The target is a gene transfer agent family protein.

Target sequence: MDFDDQLRRYFATDDLMSVTPDVLASGIEHMRVDFGLAQDGERRFALWAMLHMFGAAPDLDVAFDNEEDRNSARNLMELLERAAPE

Starting antibody Fv, numbered sequentially along each chain: VH: EVQLQQSGPELVKPGASVKVSCKASGYTFTSYGMYWVKQNHGESLEWIAYIYDDGGSSFYNQKFQGKATVTLDKSSSTAFMHLNSLTSEDSAVYYCARGLASPDFWGQGTLVTVSA VL: QAVVTQESALTTSPGETVTLTCRSSTGAITKWHFANWVQEKPDHLFSGLIGVTSIRFPGVPARFSGSLTGDKAVLTITGAQTEDEAIYFCALRMAPRLVFGGGTKLTVL

Backbone model:
Amino acid sequence: MDFDDQLRRYFATDDLMSVTPDVLASGIEHMRVDFGLAQDGERRFALWAMLHMFGAAPDLDVAFDNEEDRNSARNLMELLERAAPE
Amino acid sequence: EVQLQQSGPELVKPGASVKVSCKASGYTFTSYGMYWVKQNHGESLEWIAYIYDDGGSSFYNQKFQGKATVTLDKSSSTAFMHLNSLTSEDSAVYYCARGLASPDFWGQGTLVTVSA
Amino acid sequence: QAVVTQESALTTSPGETVTLTCRSSTGAITKWHFANWVQEKPDHLFSGLIGVTSIRFPGVPARFSGSLTGDKAVLTITGAQTEDEAIYFCALRMAPRLVFGGGTKLTVL
């Protein structure tokens, strides 16, 4: 999962440490809108993963319609809990 | 101006339940989540739970699974934490703190005392 | 399982620069841990200082700065003042968890 690409897309920066609280909240709103509109599974999962890192992800039962995707998200949550992305 | 106003102190008996409230003002309530934190007698801090309003996402420290339940009421801009089956080990100061990736504004704390 | 470690106590004098550190038992602290610094003053008054490693929250004096140095998160107080006497906690986000350090008691004499 390449979180730096998502950071550049939604915050116009390659520096997470320049993202103020107001900028973070605004970018998260865009990500949530795009997540709601996205139909491509890979894009939906990438958006969800970044939202999860920021503490703004929808619940898995709301986010994903099938158990396979929900299980993939649970596995990712466990991995991120043990080792933050680089 | 961001403010988080918590409910007043609670003195209760073992086995009782309490509901701590945290009323938010000065910001768009639904744009941020709420952390709940316990400050123990030794003054250490423990994360209890985090809740983000949209979609009902909530996460709990395993230690507090079954002990704490967190909820939000959007209409009153208020977060709640319910603690059940209280024991003397639950006596502590409990805080709400607004945030997303991490907390930024803290409530004033709610003292909960469990005494026979 | 993760343990976040801070100095238990530090002493400084007004006008001096003091550095507080925060370490994780799981390895190097990165930008994705969203290192957070919180000040506790008497009567359980908690105020957020720094989030996302280095971003001062509104109203926080410029003498407070945060960074990553080596494997650690660092809070630097440049030109410490007597009102800076407090307990300072770091917290790391290990999504979805938030893990606090034990706190550093800073004395300004």

Every structure and every effect on binding described here comes from computer prediction, not from measurement.

The first mutant combines heavy Y52F and S57G with light R97Q. Heavy Tyr52 rests on target Arg32, Gly55 and Ala56, heavy Ser57 hydrogen-bonds to the target backbone, and light Arg97 forms a salt bridge with target Glu81. It ranks far worse than the starting design, our initial reference. No reliable pose emerges, but each swap removes a polar group, which may matter.

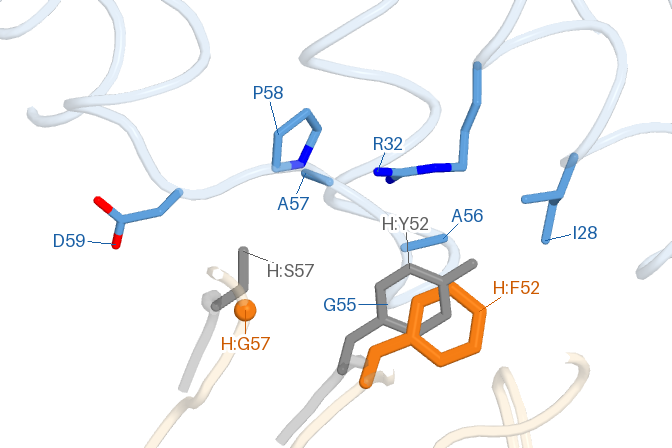
Heavy Y52F and S57G overlaid on the reference pose near target Arg32, Gly55 and Ala57, with old side chains gray, new ones orange and target residues blue. The close-ups each come from a single predicted structure, whose polar contacts are dashed; some don't hold up in repeat predictions, and the text doesn't count them.

Next come light K31N, H33Y and F57L, whose original residues meet target Asp4, Ala84 and Pro21, respectively. The predicted effect is strongly negative. The model cannot place this mutant confidently either; losing the lysine's salt bridge is one possible cause.

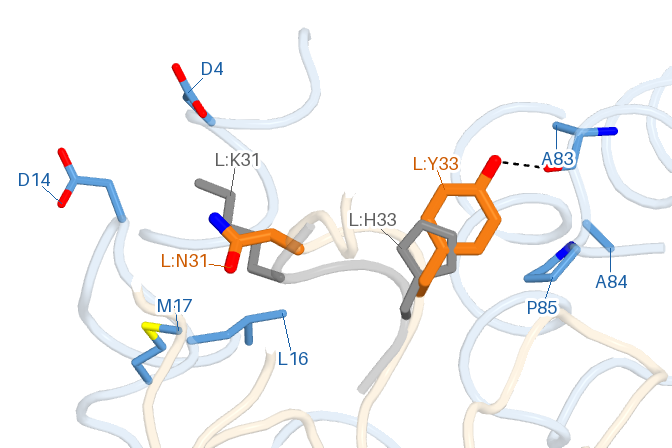
Light K31N and H33Y near target Asp4, Leu16 and Ala84.

Heavy Y32R and light M94Y replace residues that only graze the target, around its Asp22 and Glu81, respectively. This mutant outperforms the reference in silico and takes its place. The arginine forms a salt bridge with target Asp22, while the tyrosine lies against target Glu81, Arg82 and Ala83. Both plausibly put underused positions to work.

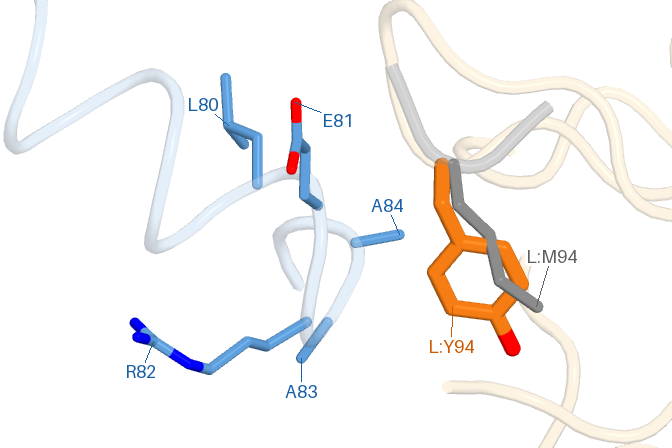
Light M94Y beside target Glu81, Arg82 and Ala83.

Heavy D54S is tried with light T53F and I55H. The aspartate has no stable partner in this reference, the threonine touches target Met17, and the isoleucine meets target Met17, Ser18 and Thr20. The combination is predicted to boost binding and becomes the reference. Light Phe53 reaches a hydrophobic patch of target Leu7, Leu16, Val19 and Phe54, a natural home for an aromatic ring. The serine and histidine may also help by hydrogen-bonding to the backbone of target Ala57 and Met17, respectively.

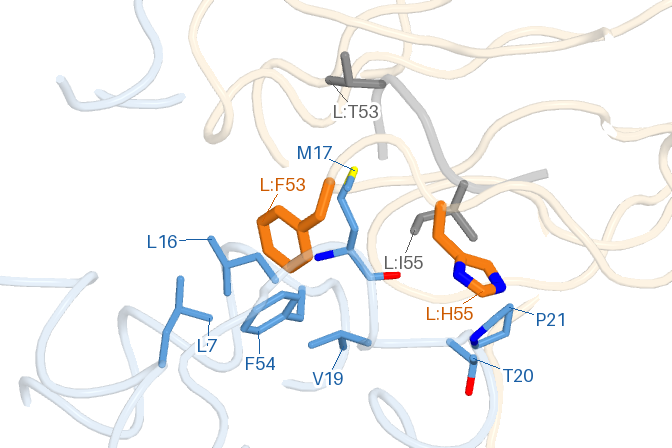
Light I55H and T53F with target Leu7, Leu16, Met17, Val19 and Phe54.

Light F53Y adds a hydroxyl to that ring. It comes with heavy Y52T, shrinking the residue against target Arg32 and Ala56, and light K31E, at the salt bridge to target Asp4. The mutant ranks far worse. Without a trustworthy pose, reasons are speculative, though a glutamate should repel target Asp4.

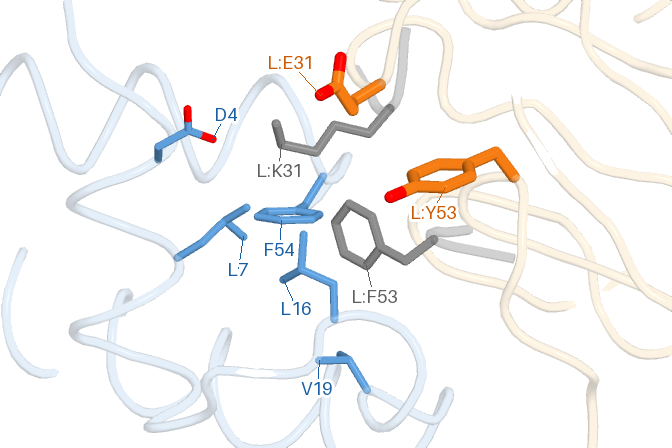
Light F53Y and K31E overlaid on the reference pose near target Asp4, Leu7 and Phe54.

Heavy R32Y restores the original tyrosine at the salt bridge to target Asp22, while heavy Y52Q replaces the ring against target Arg32 and Ala56. The pair underperforms in silico. The tyrosine hydrogen-bonds to target Asp22 and the glutamine to the backbone of target Ala57, apparently too little to replace the charge pairing and ring packing.

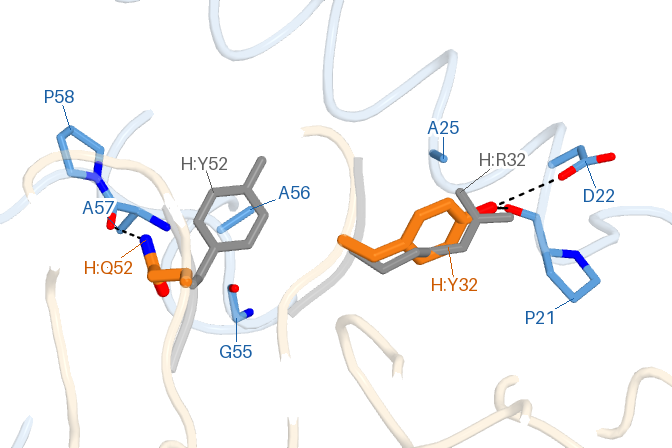
Heavy Y52Q and R32Y with target Asp22, Ala56 and Ala57.

Light H33M and F34L change neighbors that touch target Ala84 and target Met53 and Phe54, respectively. They are predicted to diminish binding sharply. Methionine keeps the histidine's contact, but leucine hardly reaches the target, and heavy Tyr50 and Ala101 lose their backbone hydrogen bonds to it. The missing ring may unsettle the wider interface.

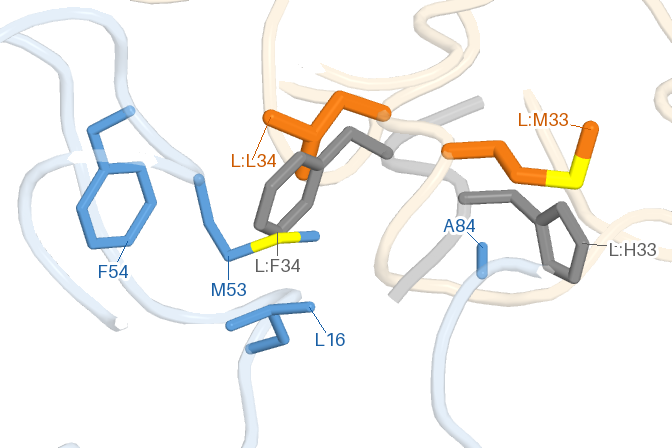
Light F34L and H33M near target Met53, Phe54 and Ala84.

Heavy Y50T and F59Y follow. The tyrosine hydrogen-bonds to the backbone of target Gly55, and the phenylalanine sits against target His52 and Met77. The predicted effect is negative. Neither replacement keeps those contacts: threonine is probably too short, and the added hydroxyl may be unwelcome beside a methionine.

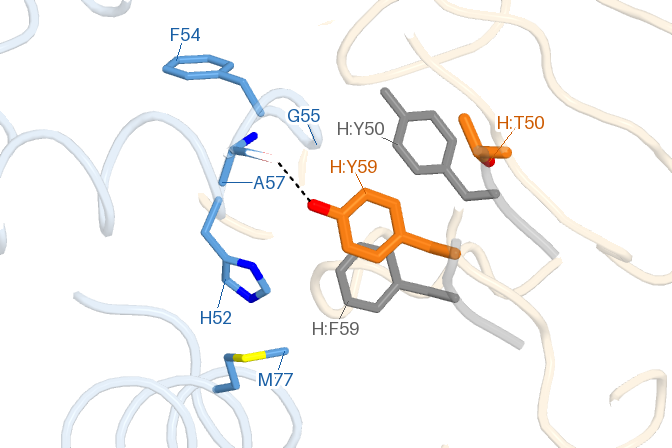
Heavy F59Y and Y50T near target His52, Gly55 and Met77.

Light W32G removes a side chain nestled among target Phe3, Leu7, Met50, Met53 and Pro85. Alongside it, light F53T and H55V alter the contacts with the target's Leu7 patch and Met17 backbone. This mutant ranks far worse. Glycine merely brushes the target's tail, threonine falls back to target Met17, and valine makes no hydrogen bond. Lost hydrophobic burial is the likely cost.

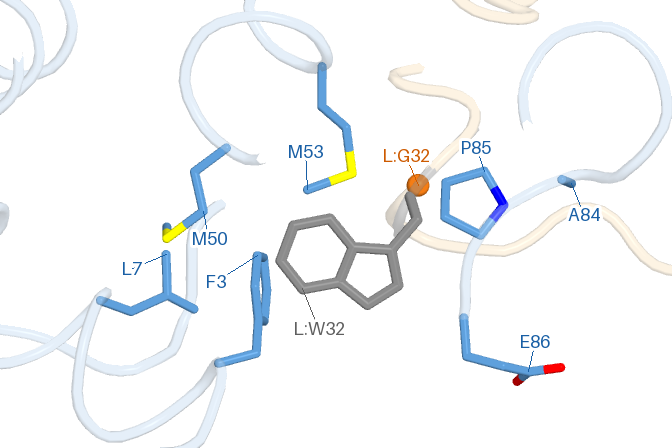
Light W32G among target Phe3, Leu7, Met50, Met53 and Pro85.

Heavy S57R, L100T and A101S replace a serine just within reach of target Asp59, a leucine against target Ala25 and Ile28, and an alanine against target Phe54. In silico, the mutant underperforms badly. Arginine does gain a salt bridge with target Asp59, and the backbone bond to target Phe54 survives. Polar side chains may simply suit this greasy stretch poorly.

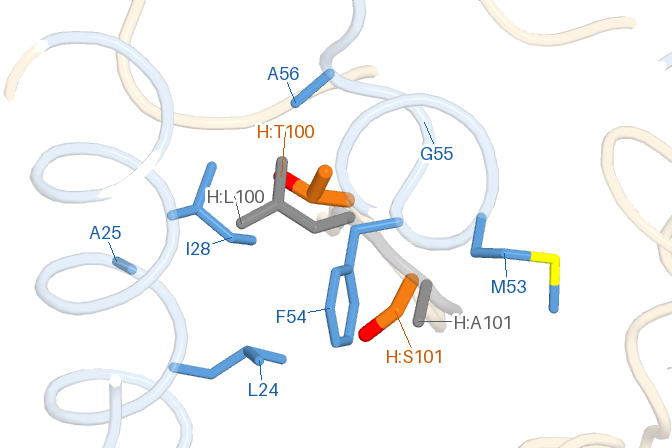
Heavy L100T and A101S near target Ala25, Ile28 and Phe54.

Heavy Y50Q is joined by light T30R and F53I. The old residues hydrogen-bond to target Gly55, skim target Pro85 and cover the target's Leu7 patch, respectively. The predicted effect is strongly negative. Glutamine and arginine make only glancing contact, and isoleucine settles on target Met17, suggesting that hydrophobicity alone cannot reach the patch.

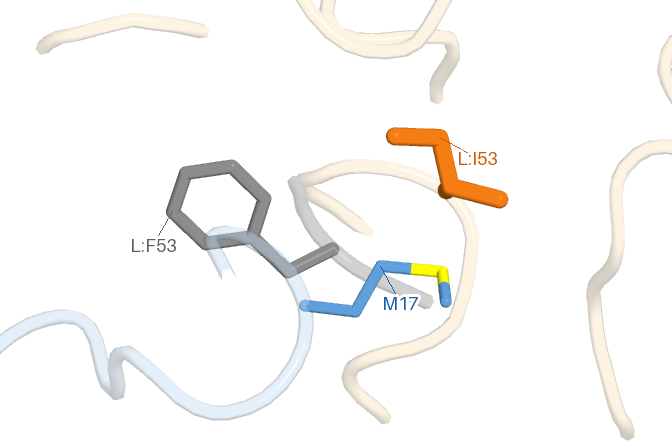
Light F53I beside target Met17, with the old binder overlaid on the new pose.

Light K31W, H55Q and R97Y change the partners of target Asp4, Met17 and Glu81, respectively. The mutant ranks far worse. Its pose is too uncertain to read, though removing positive charges that face acidic residues could be responsible.

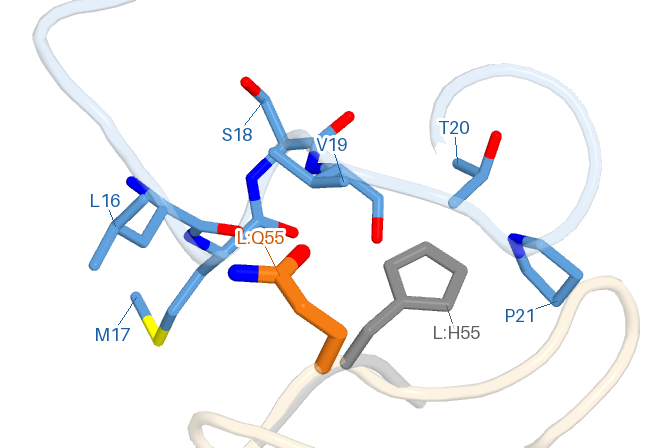
Light H55Q overlaid on the reference pose near target Met17 and Thr20.

Light F53W enlarges the ring on the target's Leu7 patch, while light S54G and F57M change residues touching target Met17 and Pro21. The mutant ranks better and is the new reference. Tryptophan keeps the patch and extends to target Leu24, methionine holds target Pro21, and glycine makes little contact. Broader burial is a plausible explanation, although the glycine could also help by letting the loop adjust.

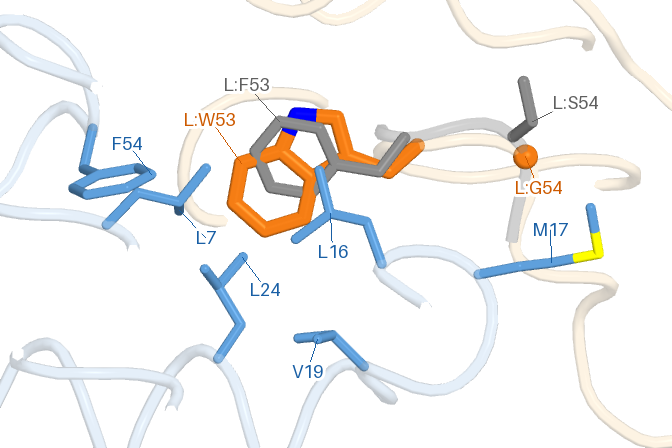
Light F53W and S54G with target Leu7, Met17, Leu24 and Phe54.

Heavy A101L and D104E are combined with light F34Y. The alanine and phenylalanine both touch target Phe54, while the aspartate grazes target Pro21. Together the swaps are predicted to diminish binding greatly. Leucine reaches target Leu24 but loses the backbone bond to target Phe54, tyrosine leaves that ring and hydrogen-bonds to the backbone of target Met53, and glutamate finds no partner. Extra bulk may crowd this spot.

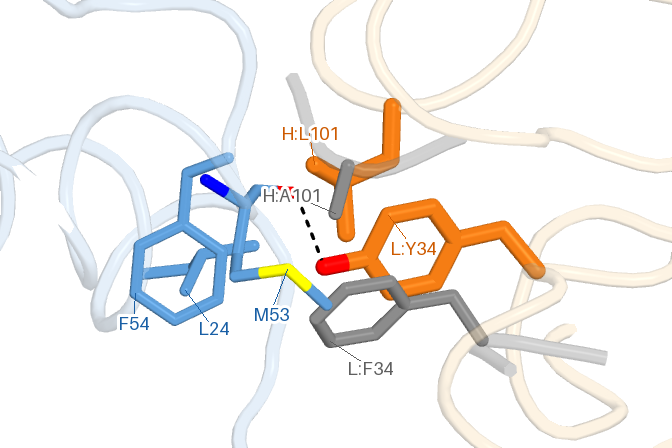
Heavy A101L and light F34Y around target Leu24, Met53 and Phe54.

Light F34L, at the contact with target Met53 and Phe54, now returns with heavy S54N and R98K. The serine hydrogen-bonds to target Ala57, and the arginine skims target Pro21. The mutant underperforms in silico. Leucine retains only target Phe54, asparagine drops the hydrogen bond, and lysine has no lasting contact. Heavy Tyr50 and Ala101 again lose their backbone bonds, hinting that the ring supports them.

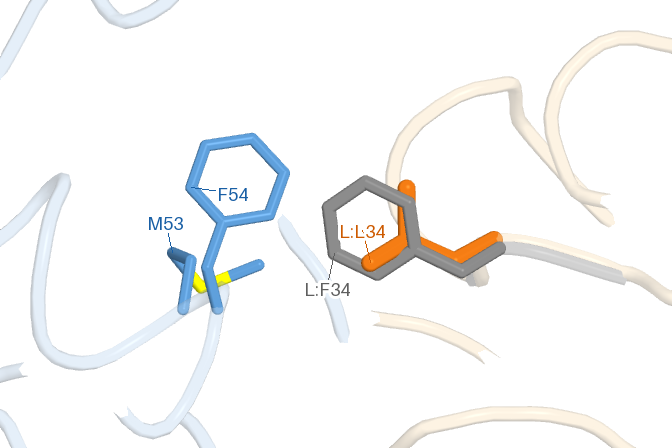
Light F34L beside target Met53 and Phe54.

Light W53T and A95S replace the tryptophan on the target's Leu7 patch and an alanine against target Met53. The predicted effect is negative. Serine adds a hydrogen bond to the backbone of target Met53, but threonine reaches only target Met17, and uncovering the patch probably outweighs that gain.

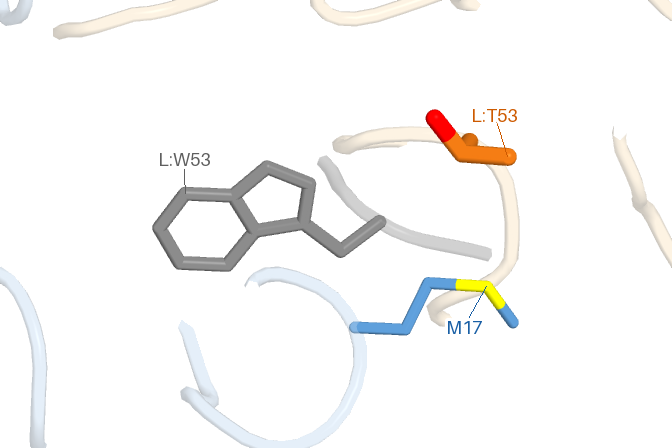
Light W53T beside target Met17, with the old binder overlaid on the new pose.

Light F34V, A95V and R97N change two residues touching target Met53 and the arginine paired with target Glu81. This mutant ranks worse. Light Val95 adds contact with target His52, but light Val34 loses touch with the target and asparagine cannot form the salt bridge. Either loss could explain the drop.

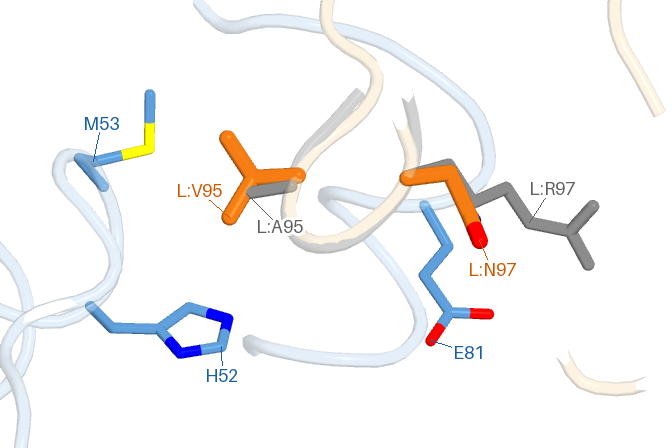
Light A95V and R97N near target His52, Met53 and Glu81.

The best design is therefore the reference that carries heavy Y32R and D54S with light T53W, S54G, I55H, F57M and M94Y. It ranks far better than the start, with a confidently predicted interface.

Final sequence: VH: EVQLQQSGPELVKPGASVKVSCKASGYTFTSRGMYWVKQNHGESLEWIAYIYDSGGSSFYNQKFQGKATVTLDKSSSTAFMHLNSLTSEDSAVYYCARGLASPDFWGQGTLVTVSA VL: QAVVTQESALTTSPGETVTLTCRSSTGAITKWHFANWVQEKPDHLFSGLIGVWGHRMPGVPARFSGSLTGDKAVLTITGAQTEDEAIYFCALRYAPRLVFGGGTKLTVL

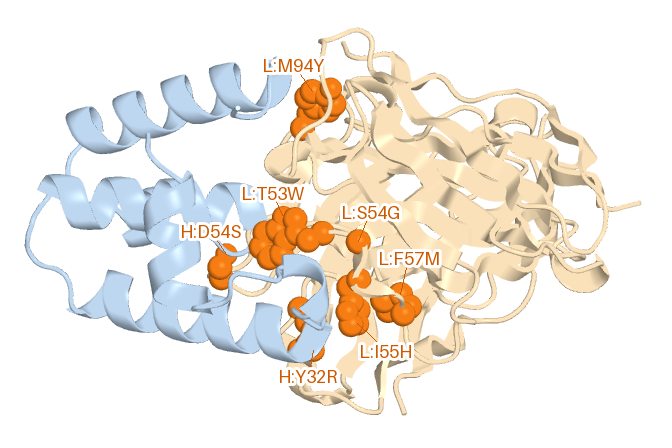
The final complex, with the target pale blue, the binder pale orange and side chains that differ from the start as orange spheres.

Because the swaps came in groups, each position's role remains an inference. The predictions favor large aromatics on the target's hydrophobic surface: light Trp32 against target Phe3, Met50 and Met53, light Trp53 across target Leu7, Leu16, Val19 and Leu24, and light Phe34 on target Met53 and Phe54. Heavy Tyr50, Tyr52 and Phe59 and light Tyr94 supply further rings, with nonpolar heavy Leu100 and small heavy Ala101 beside target Ile28 and Phe54.

They also favor positive charges at heavy Arg32, light Lys31 and light Arg97, facing target Asp22, Asp4 and Glu81, and hydrogen bonds to the target backbone from heavy Ser54 and light His55. They argue against shrinking the key rings, removing those charges, or adding bulk or polarity around target Phe54, even when the swap brings a new hydrogen bond.